The target is a four-helix bundle copper-binding protein from Rikenellaceae, and the sequence shown may be one domain of it: MIMEDNILSLLNSIYECQSACKYCFNACLEEERIDMMRRCIKRTVECAEICEHTASSLAYTGDFTHEVLSICIKACEECAAECRKHNHLHCMECAKSCSECAEACHDYMDEYRKIA
The starting design is an antibody Fv, with each chain numbered sequentially from its first residue: VH: EVQLVESGPALVKPTQTLTLTCSFSGFSLDEGGNAESWIRQPPGKALEWLALIEAGDSKDYITYSSSLKTRLTISKDTSKSQVVLTMTNMDPVDTATYYCARLGWDPELDAFGFDLWGRGTLVTVSS VL: QPVLTQPPSASGTPGQRVTISCSGSSSNFGRLDVSWYQQVPGTAPKLLIYGNSKRPSGVPDRFSGSKSATSASLAISGLQSEDEADYYCAAHGGLYRGGYVFGGGTKLTVL

In silico complex, binder last:
């Protein structure tokens, strides 16, 4: 299947962020001090769900895709900020993936605005 | 003072299992912010990453090189300040200097790097 | 896993600027975070650059890094004889994707 290169690149970034969030979510649940990780757990699971919805909206060219992309950016940025507070590699990896996804969403929205 | 020192046999026969130990001082294995890795370098050749381990509260988080994962086991022993690598079914092509390294990260840049290395230990695989 | 390709050698004279390239085989290379290592023969590698362009404390500012969608570069300005070493780029795919890959290395000769 061939999709537009910019949509495919964005979808790949969103899927990688979703995967990193789910991995980090599971890793946080395995910590003995799970009470220290509560906010990170909430941010990662919510970010993963929003990423999934955003990928779906892009794939079927949903009427609310720009609003969904704006929400995805906010969720990824807040997830990254929360993950950076925790000195664990899986949190740092998640922060990286979320920051890159937010940048990819920003870039896509800027390019879409030029076309519209 | 933070240091990493590799130890293990200098000579291993083909098919044997190699066990390498990385001993460290100046930081704790059970603290967050430390992930340790094994990296090897055959004589005159490039660096090759083998494995990474991060200590967790209830379990360790481990990643292996995909091409070697069936032969590798990495573990931490926090009571001894040690990280241990085991590699099964050694072959002459596995002759290399084996390094222990620390993976550091910079949360402001979301960036990573091996910022501390041991001196390396040469392992020769020969009959 | 990306394959990182470096020229096998590079050379320059003292005072010159030398650039060592690192290109990735994967379409997502632009997302990868590149680090650079110096290895003087007979010694362990030393971190020179991480995050594509950041120098750790103690690394002279004549070493610099840059990154594009398809390649990364290490530049050494004001080349000195002690810069003669092997240089490696590296990139990583994270815990959930399996770790690190190193480039093949570039032997820098100072003429």
């Amino acid at each position: 299947m061939i999709m537009e290169d910019n949509i495919l690149s964005l979808l790949n970034s969103i899927y990688e962020c979703q995967s990193a969030c789910k991995y980090c979510f599971n890793a946080c649940l395995e910590e003995e001090r799970i009470d220290m990780m509560r906010r990170c757990i909430k941010r990662t699971v919510e970010c993963a769900e929003i990423c999934e919805h955003t990928a779906s909206s892009l794939a079927y060219t949903g009427d609310f895709t720009h609003e969904v992309l704006s929400i995805c950016i906010k969720a990824c940025e807040e997830c990254a900020a929360e993950c950076r507070k925790h000195n664990h590699l899986h949190c740092m990896e998640c922060a990286k993936s979320c920051s890159e996804c937010a940048e990819a969403c920003h870039d896509y929205m800027d390019e879409y605005r030029k076309i519209a | 003072e933070v240091q990493l020192v590799e130890s293990g046999p200098a000579l291993v026969k083909p098919t044997q299992t190699l066990t390498l130990t990385c001993s460290f001082s100046g930081f704790s294995l059970d603290e967050g912010g430390n992930a340790e890795s094994w990296i090897r370098q055959p004589p005159g050749k490039a660096l090759e990453w083998l494995a990474l381990i991060e200590a967790g509260d209830s379990k360790d988080y481990i990643t292996y090189s995909s091409s070697l994962k069936t032969r590798l086991t990495i573990s931490k022993d926090t009571s001894k300040s040690q990280v241990v690598l085991t590699m099964t079914n050694m072959d002459p092509v596995d002759t290399a200097t084996y390094y222990c390294a620390r993976l550091g990260w910079d949360p402001e840049l979301d960036a990573f790097g091996f910022d501390l290395w041991g001196r390396g230990t040469l392992v020769t695989v020969s009959s | 896993q990306p394959v990182l390709t470096q020229p096998p050698s590079a050379s320059g004279t003292p005072g010159q600027r030398v650039t060592i390239s690192c290109s990735g085989s994967s379409s997502n290379f632009g997302r990868l975070d590149v680090s650079w290592y110096q290895q003087v023969p007979g010694t362990a590698p030393k971190l020179l650059i991480y995050g594509n362009s950041k120098r750790p404390s103690g690394v002279p500012d004549r070493f610099s890094g840059s990154k594009s969608a398809t390649s990364a570069s290490l530049a050494i300005s004001g080349l000195q004889s002690e810069d003669e070493a092997d240089y490696y780029c590296a990139a990583h795919g994270g815990l959930y994707r399996g770790g690190y890959v190193f480039g093949g290395g570039t032997k820098l000769t100072v003429l």
Every structure and every change in binding described here is computed, read from a structure prediction model's view of the interface, and none was measured at the bench.

The first variant carries two mutations, VH E54H and VL Y96K. E54 sits in CDR-H2, where it packs against H88 and L89 of the target, and its side chain hydrogen-bonds to the backbone of L89 and to H90. Y96, in CDR-L3, lies against the target's S19, A20 and Y23. Predicted binding is much weaker, and the starting design remains the working design. The model no longer settles on a dependable placement, so there are no new contacts to read. Histidine lacks glutamate's acidic group and lysine lacks tyrosine's ring, so either change may cost something, but the pair cannot be separated.

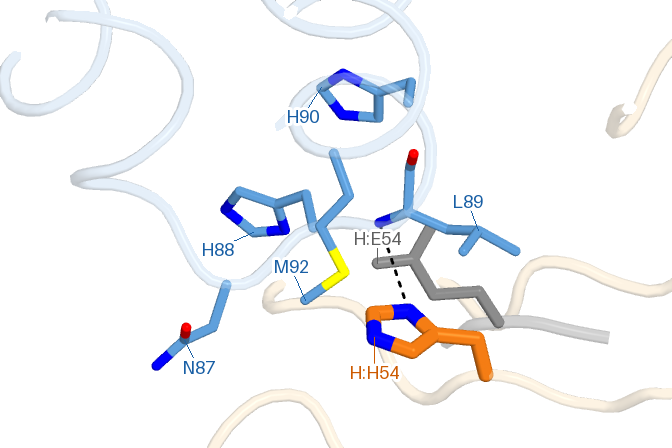
VH E54H beside the target's N87, H88, L89, H90 and M92, with the old side chain in gray, the new one in orange and target residues in blue. These views use one predicted model apiece and draw its polar contacts as dashes; the discussion ignores those that don't recur across predictions.

Next comes a single mutation, VH G33L. G33 is in CDR-H1, and its backbone hydrogen-bonds to the backbone of N87 on the target. With leucine there, predicted binding is much weaker, and the mutation is dropped. Again the model gives no trustworthy pose. Glycine has no side chain, so the likely problem is leucine's bulk at a spot where the two backbones meet closely.

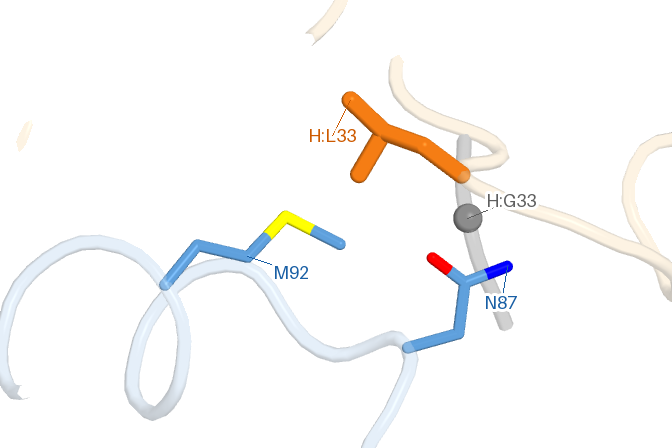
VH G33L, with the target's N87 and M92.

VL V34I tests a residue in CDR-L1 that has no lasting contact with the target. Predicted binding is essentially unchanged, and the working design stays as it was. I34 does not reach the target either. Elsewhere, VL L95 now packs on E16 and VL R97 on Y23, without any visible benefit. Isoleucine is only slightly larger than valine and just as greasy, which probably explains why so little happens.

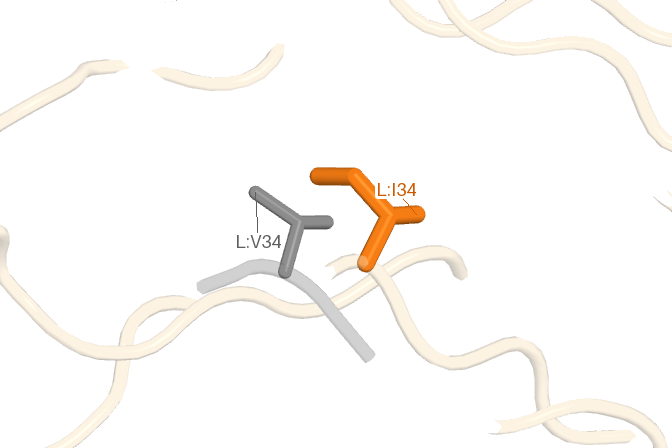
VL V34I, where no target residue is close enough to be drawn.

Three mutations arrive together in the next variant: VH L103F, VL G94T and VL Y96R. L103, in CDR-H3, packs on L89 of the target. G94 touches nothing steadily, while Y96 rests on S19, A20 and Y23. Predicted binding is weaker, so none of the three is kept. Yet the new residues find plenty of partners. F103 still packs on L89, T94 hydrogen-bonds to E16 and packs on A20, and R96 hydrogen-bonds to Y23, forms a salt bridge with E93 and packs on Y23, L89, H90 and E93. VH K59 also gains a salt bridge with E30, and VH Y61 a hydrogen bond to E31. But the whole pose shifts, and the VH loses G33's backbone bond to N87, L52's packing on L89 and W105's hydrogen bond to N87. A plausible reading is that the new polar contacts do not repay those losses.

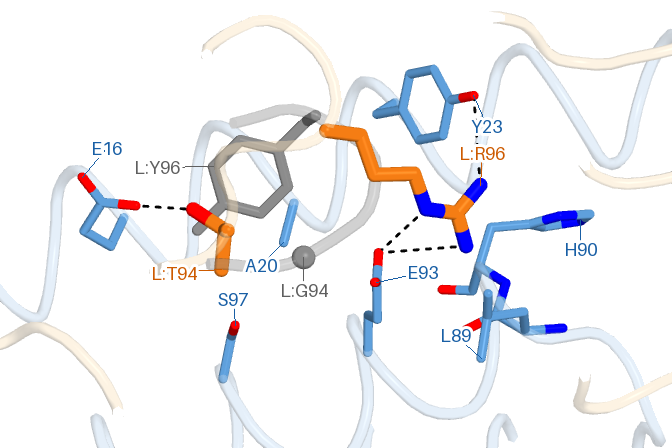
VL Y96R and VL G94T, with the target's E16, A20, Y23, L89, H90, E93 and S97.

VL S53T and VL H92R are tried as a pair. S53, in CDR-L2, has no steady contact, and H92, in CDR-L3, only grazes the target's E93. The prediction hardly moves, and the working design is unchanged. T53 still touches nothing, and R92 comes no closer to E93 than histidine did. VL R97 picks up packing on Y23, while VH P107 loses its contacts with R84, including a backbone hydrogen bond. An arginine near a glutamate looks promising on paper, but here the charge seems not to be put to use.

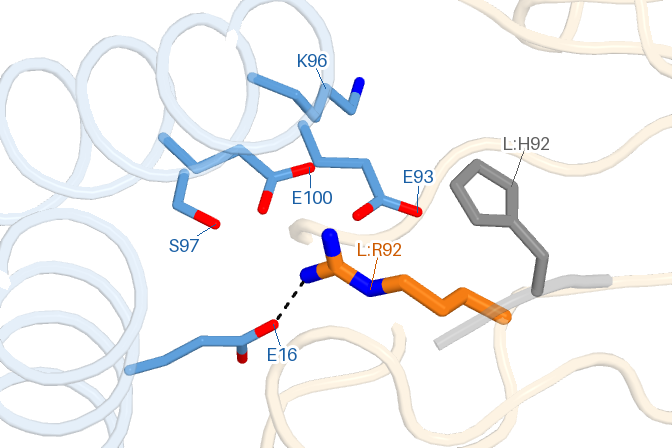
VL H92R, with the target's E16, E93, K96, S97 and E100.

VH G32V changes the CDR-H1 glycine just before G33. G32 makes only marginal contact with N87. Predicted binding is much weaker with valine, and G32 stays. The model offers no reliable pose, so the contacts do not explain the size of the loss. What the result does show is that a residue with almost no contact of its own can still matter.

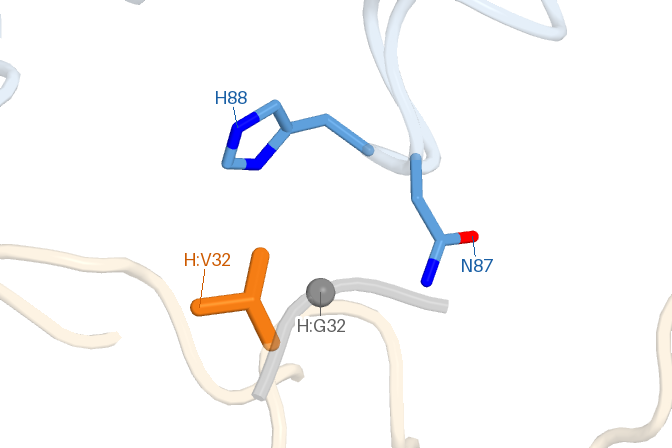
VH G32V, with the target's N87 and H88.

The next variant combines VH F112L with VL G94Y. F112, in CDR-H3, packs on L89, M92, E93 and K96, a broad patch of the target, while G94 has no steady contact. Predicted binding is weaker, and both mutations are set aside. No confident placement emerges. Leucine is greasy like phenylalanine but has no flat ring, so it may cover that patch less well. Y94 could equally be responsible.

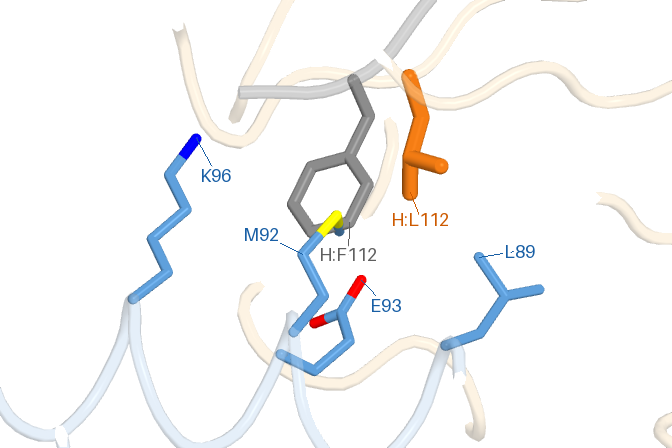
VH F112L, with the target's L89, M92, E93 and K96.

Now three mutations: VH K59N, VH Y61V and VL Y96N. In CDR-H2, K59 packs on the target's E30, and Y61 packs on A27 while its side chain hydrogen-bonds to the A27 backbone. Y96 still covers S19, A20 and Y23. Together the changes leave predicted binding much weaker, and the working design stands. The complex has no dependable pose. Each mutation removes something useful in principle: lysine's positive charge near a glutamate, tyrosine's hydroxyl, and an aromatic ring. The variant cannot say which loss counts most.

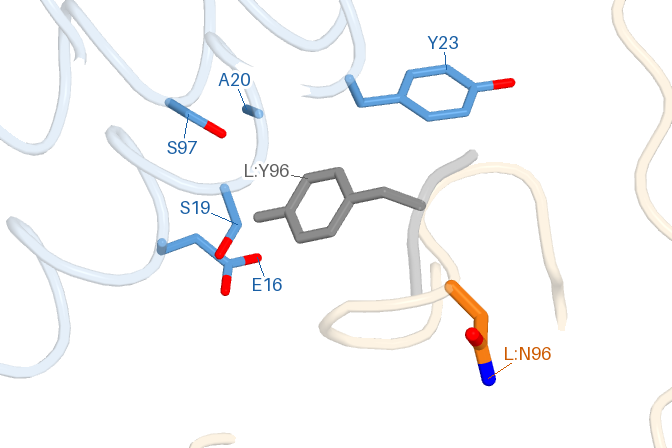
VL Y96N, with the target's E16, S19, A20, Y23 and S97.

VH D110W and VH F112Y both fall in CDR-H3. D110 forms a salt bridge with R84, hydrogen-bonds to S99 and packs on K96; F112 packs on L89, M92, E93 and K96. Predicted binding drops sharply, and neither mutation is kept. The model finds no firm pose. Tryptophan carries no charge to pair with R84, which is a likely part of the loss, though the added hydroxyl of Y112 may contribute as well.

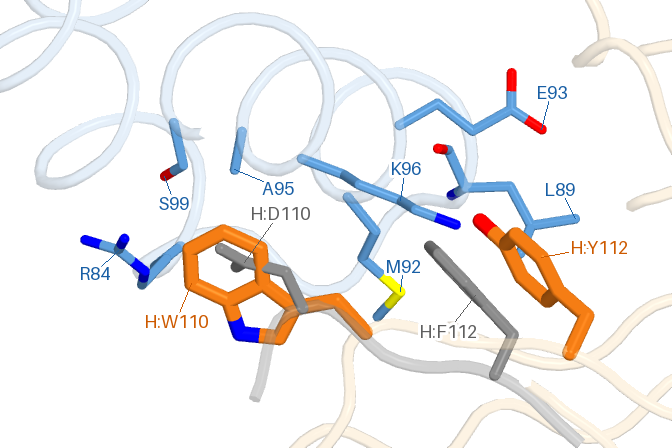
VH D110W and VH F112Y, with the target's R84, L89, M92, E93, A95, K96 and S99.

Another triple follows: VH L52Y, VH Y61N and VL R31H. L52, in CDR-H2, packs on L89; Y61 makes the A27 contacts already described; R31, in CDR-L1, packs on E100. The prediction is much weaker binding, and all three are rejected. Once more there is no settled pose. Asparagine gives up tyrosine's ring, and histidine is a less dependable positive charge than arginine beside a glutamate, but the three effects remain tangled.

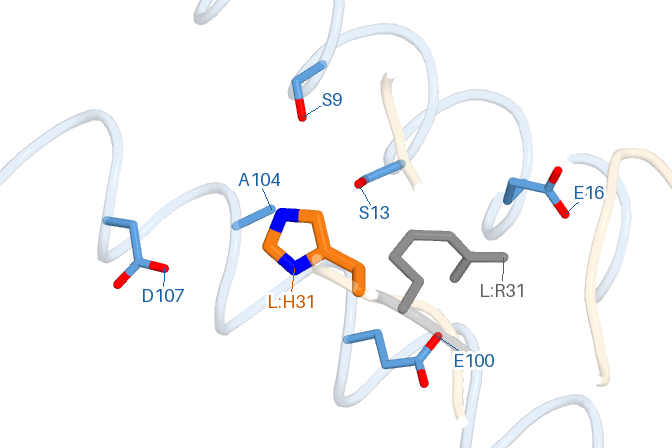
VL R31H, with the target's S9, S13, E16, E100, A104 and D107.

VH S58K is paired with VL H92R, the arginine seen earlier alongside S53T. In CDR-H2, the side chain of S58 hydrogen-bonds to the E30 backbone; H92 still only brushes E93. This time predicted binding is stronger, and both mutations enter the working design. K58 packs on E30, and R92 now packs on E93. VL L95 also gains packing on E16 and E100 and a backbone hydrogen bond to S97. Putting positive charge near acidic residues is the likely theme. Because H92R made little difference in its earlier pairing, K58 is the stronger suspect, but no variant tests it alone.

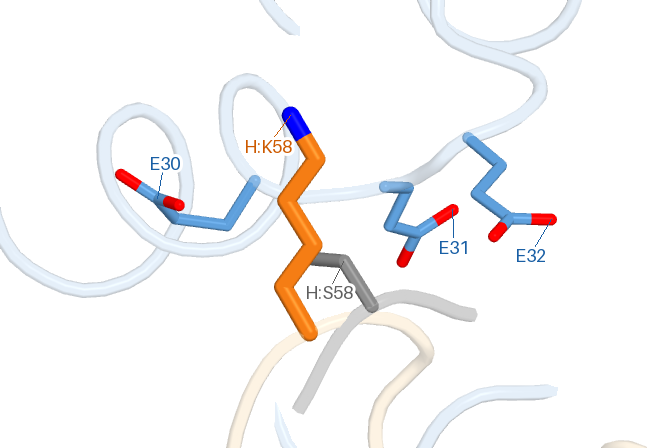
VH S58K, with the target's E30, E31 and E32.

From this new working design, VL L32R is made by itself. L32 is in CDR-L1 and has no steady contact with the target. Predicted binding is stronger again, and R32 is carried forward. It forms salt bridges with both E16 and E100. Its neighbor R31 gains a salt bridge with E103, packing on that residue, and a backbone hydrogen bond to K96. The price is L95's recent contacts with E16, S97 and E100. Since this is a lone mutation, the gain belongs to it, and the likely reason is opposite charge: a greasy side chain gives way to a positive one among glutamates.

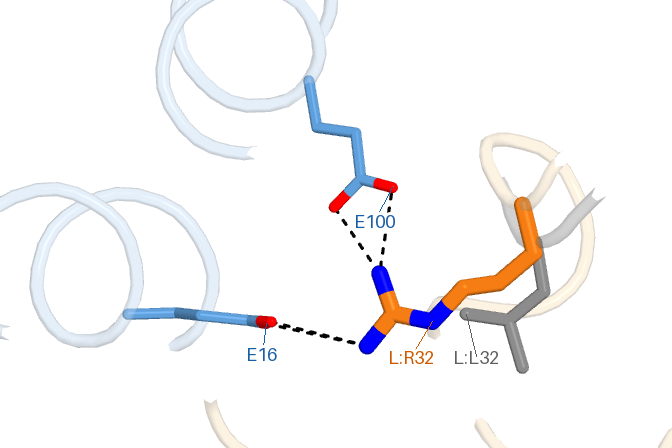
VL L32R, with the target's E16 and E100.

VH W105F, also alone, changes a CDR-H3 residue that hydrogen-bonds to N87 and packs on N87, L89 and M92. Predicted binding is much weaker, so W105 stays. F105 keeps only its packing on M92. Nearby, VH L103 leaves L89, VH P107 leaves M92, and VL R31 loses its backbone bond to K96, while VH E54 gains packing on H88. Phenylalanine is aromatic but smaller, and its side chain cannot hydrogen-bond, which fits the loss of N87.

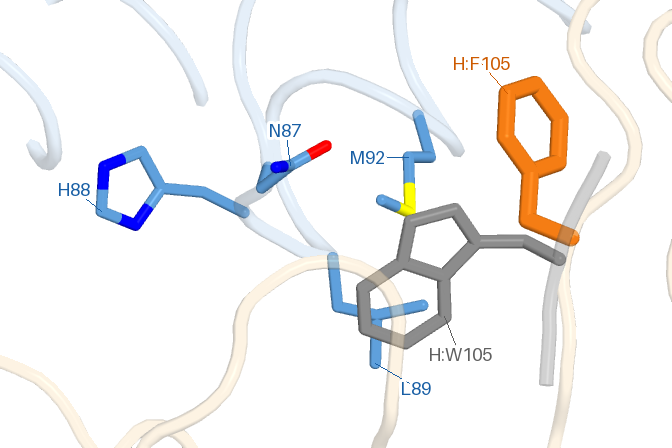
VH W105F, with the target's N87, H88, L89 and M92.

VH G32P, VL L95S and VL G98A come next. G32 barely meets N87, L95 barely meets E16, and G98 touches nothing. Predicted binding is stronger, and all three mutations are kept. P32 now packs on N87, whereas S95 and A98 change nothing visible. The proline contact is the only clear clue, but the trio was never split. Nor does size or greasiness explain why proline is tolerated where valine was not, since the two are similar in both.

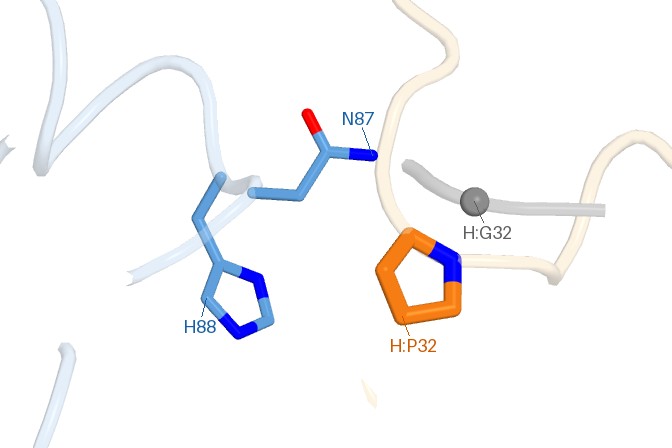
VH G32P, with the target's N87 and H88 and the old binder laid onto the new pose.

VH G33L returns, now with VL R97G. G33 still makes its backbone bond to N87. R97, in CDR-L3, hydrogen-bonds to and packs on Y23 and forms a salt bridge with E93. Predicted binding is much weaker, and neither mutation is kept. L33 packs on M92 but loses the N87 bond, and G97 touches nothing. VH A35 and VH L103 both come off L89. New hydrogen bonds from VH Y61 to E31 and the A27 backbone, and from the backbone of VH D110 to K96, do not make up for this. Leucine's bulk is again a likely cause, since G33L alone fared just as badly, though losing arginine's charge may add to it.

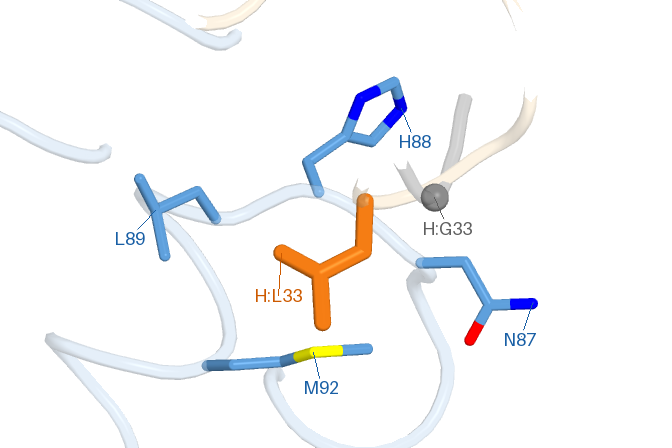
VH G33L, with the target's N87, H88, L89 and M92.

The best design is therefore the one carrying VH G32P and S58K with VL L32R, H92R, L95S and G98A, and its predicted binding is far stronger than the starting design's: VH: EVQLVESGPALVKPTQTLTLTCSFSGFSLDEPGNAESWIRQPPGKALEWLALIEAGDKKDYITYSSSLKTRLTISKDTSKSQVVLTMTNMDPVDTATYYCARLGWDPELDAFGFDLWGRGTLVTVSS VL: QPVLTQPPSASGTPGQRVTISCSGSSSNFGRRDVSWYQQVPGTAPKLLIYGNSKRPSGVPDRFSGSKSATSASLAISGLQSEDEADYYCAARGGSYRAGYVFGGGTKLTVL

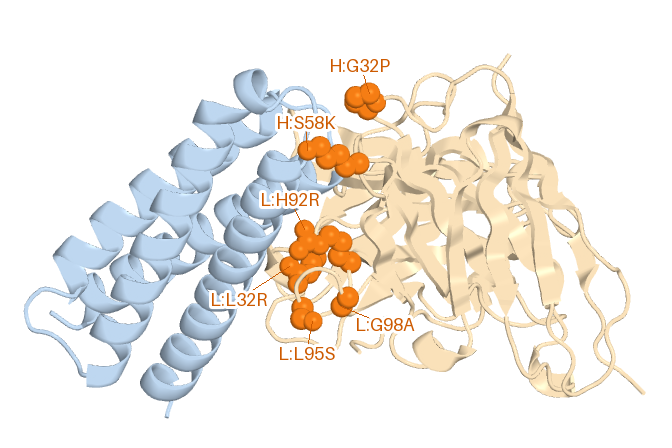
The whole final complex, with the target in pale blue, the binder in pale orange and the side chains that differ from the start as orange spheres.

What does this target want from a binder? The predictions favor a VH that grips the stretch from N87 to M92. W105 is the clearest need there: a large aromatic that can also hydrogen-bond, which phenylalanine does not replace. G33 should stay glycine, as leucine fails both alone and in company. Position 32 accepts proline but not valine, for reasons the contacts leave open. F112 and E54 make many contacts and are best left alone, though their replacements were only tested alongside others. The same caution covers D110, whose negative charge suits R84.

The other theme is acidity. The target's E16, E100, E103 and D107 favor arginine at VL 31 and 32, with the best evidence at 32, and E30 appears to welcome lysine at VH 58. Positive charge is not a cure-all, however. At VL 96, which lies on S19, A20 and Y23, variants with lysine, arginine or asparagine are all predicted to bind more weakly, always with other mutations present, so tyrosine is the safer choice. Avoid bulk at G33, avoid trimming W105, and be wary of new contacts that pull the VH away from N87 and L89.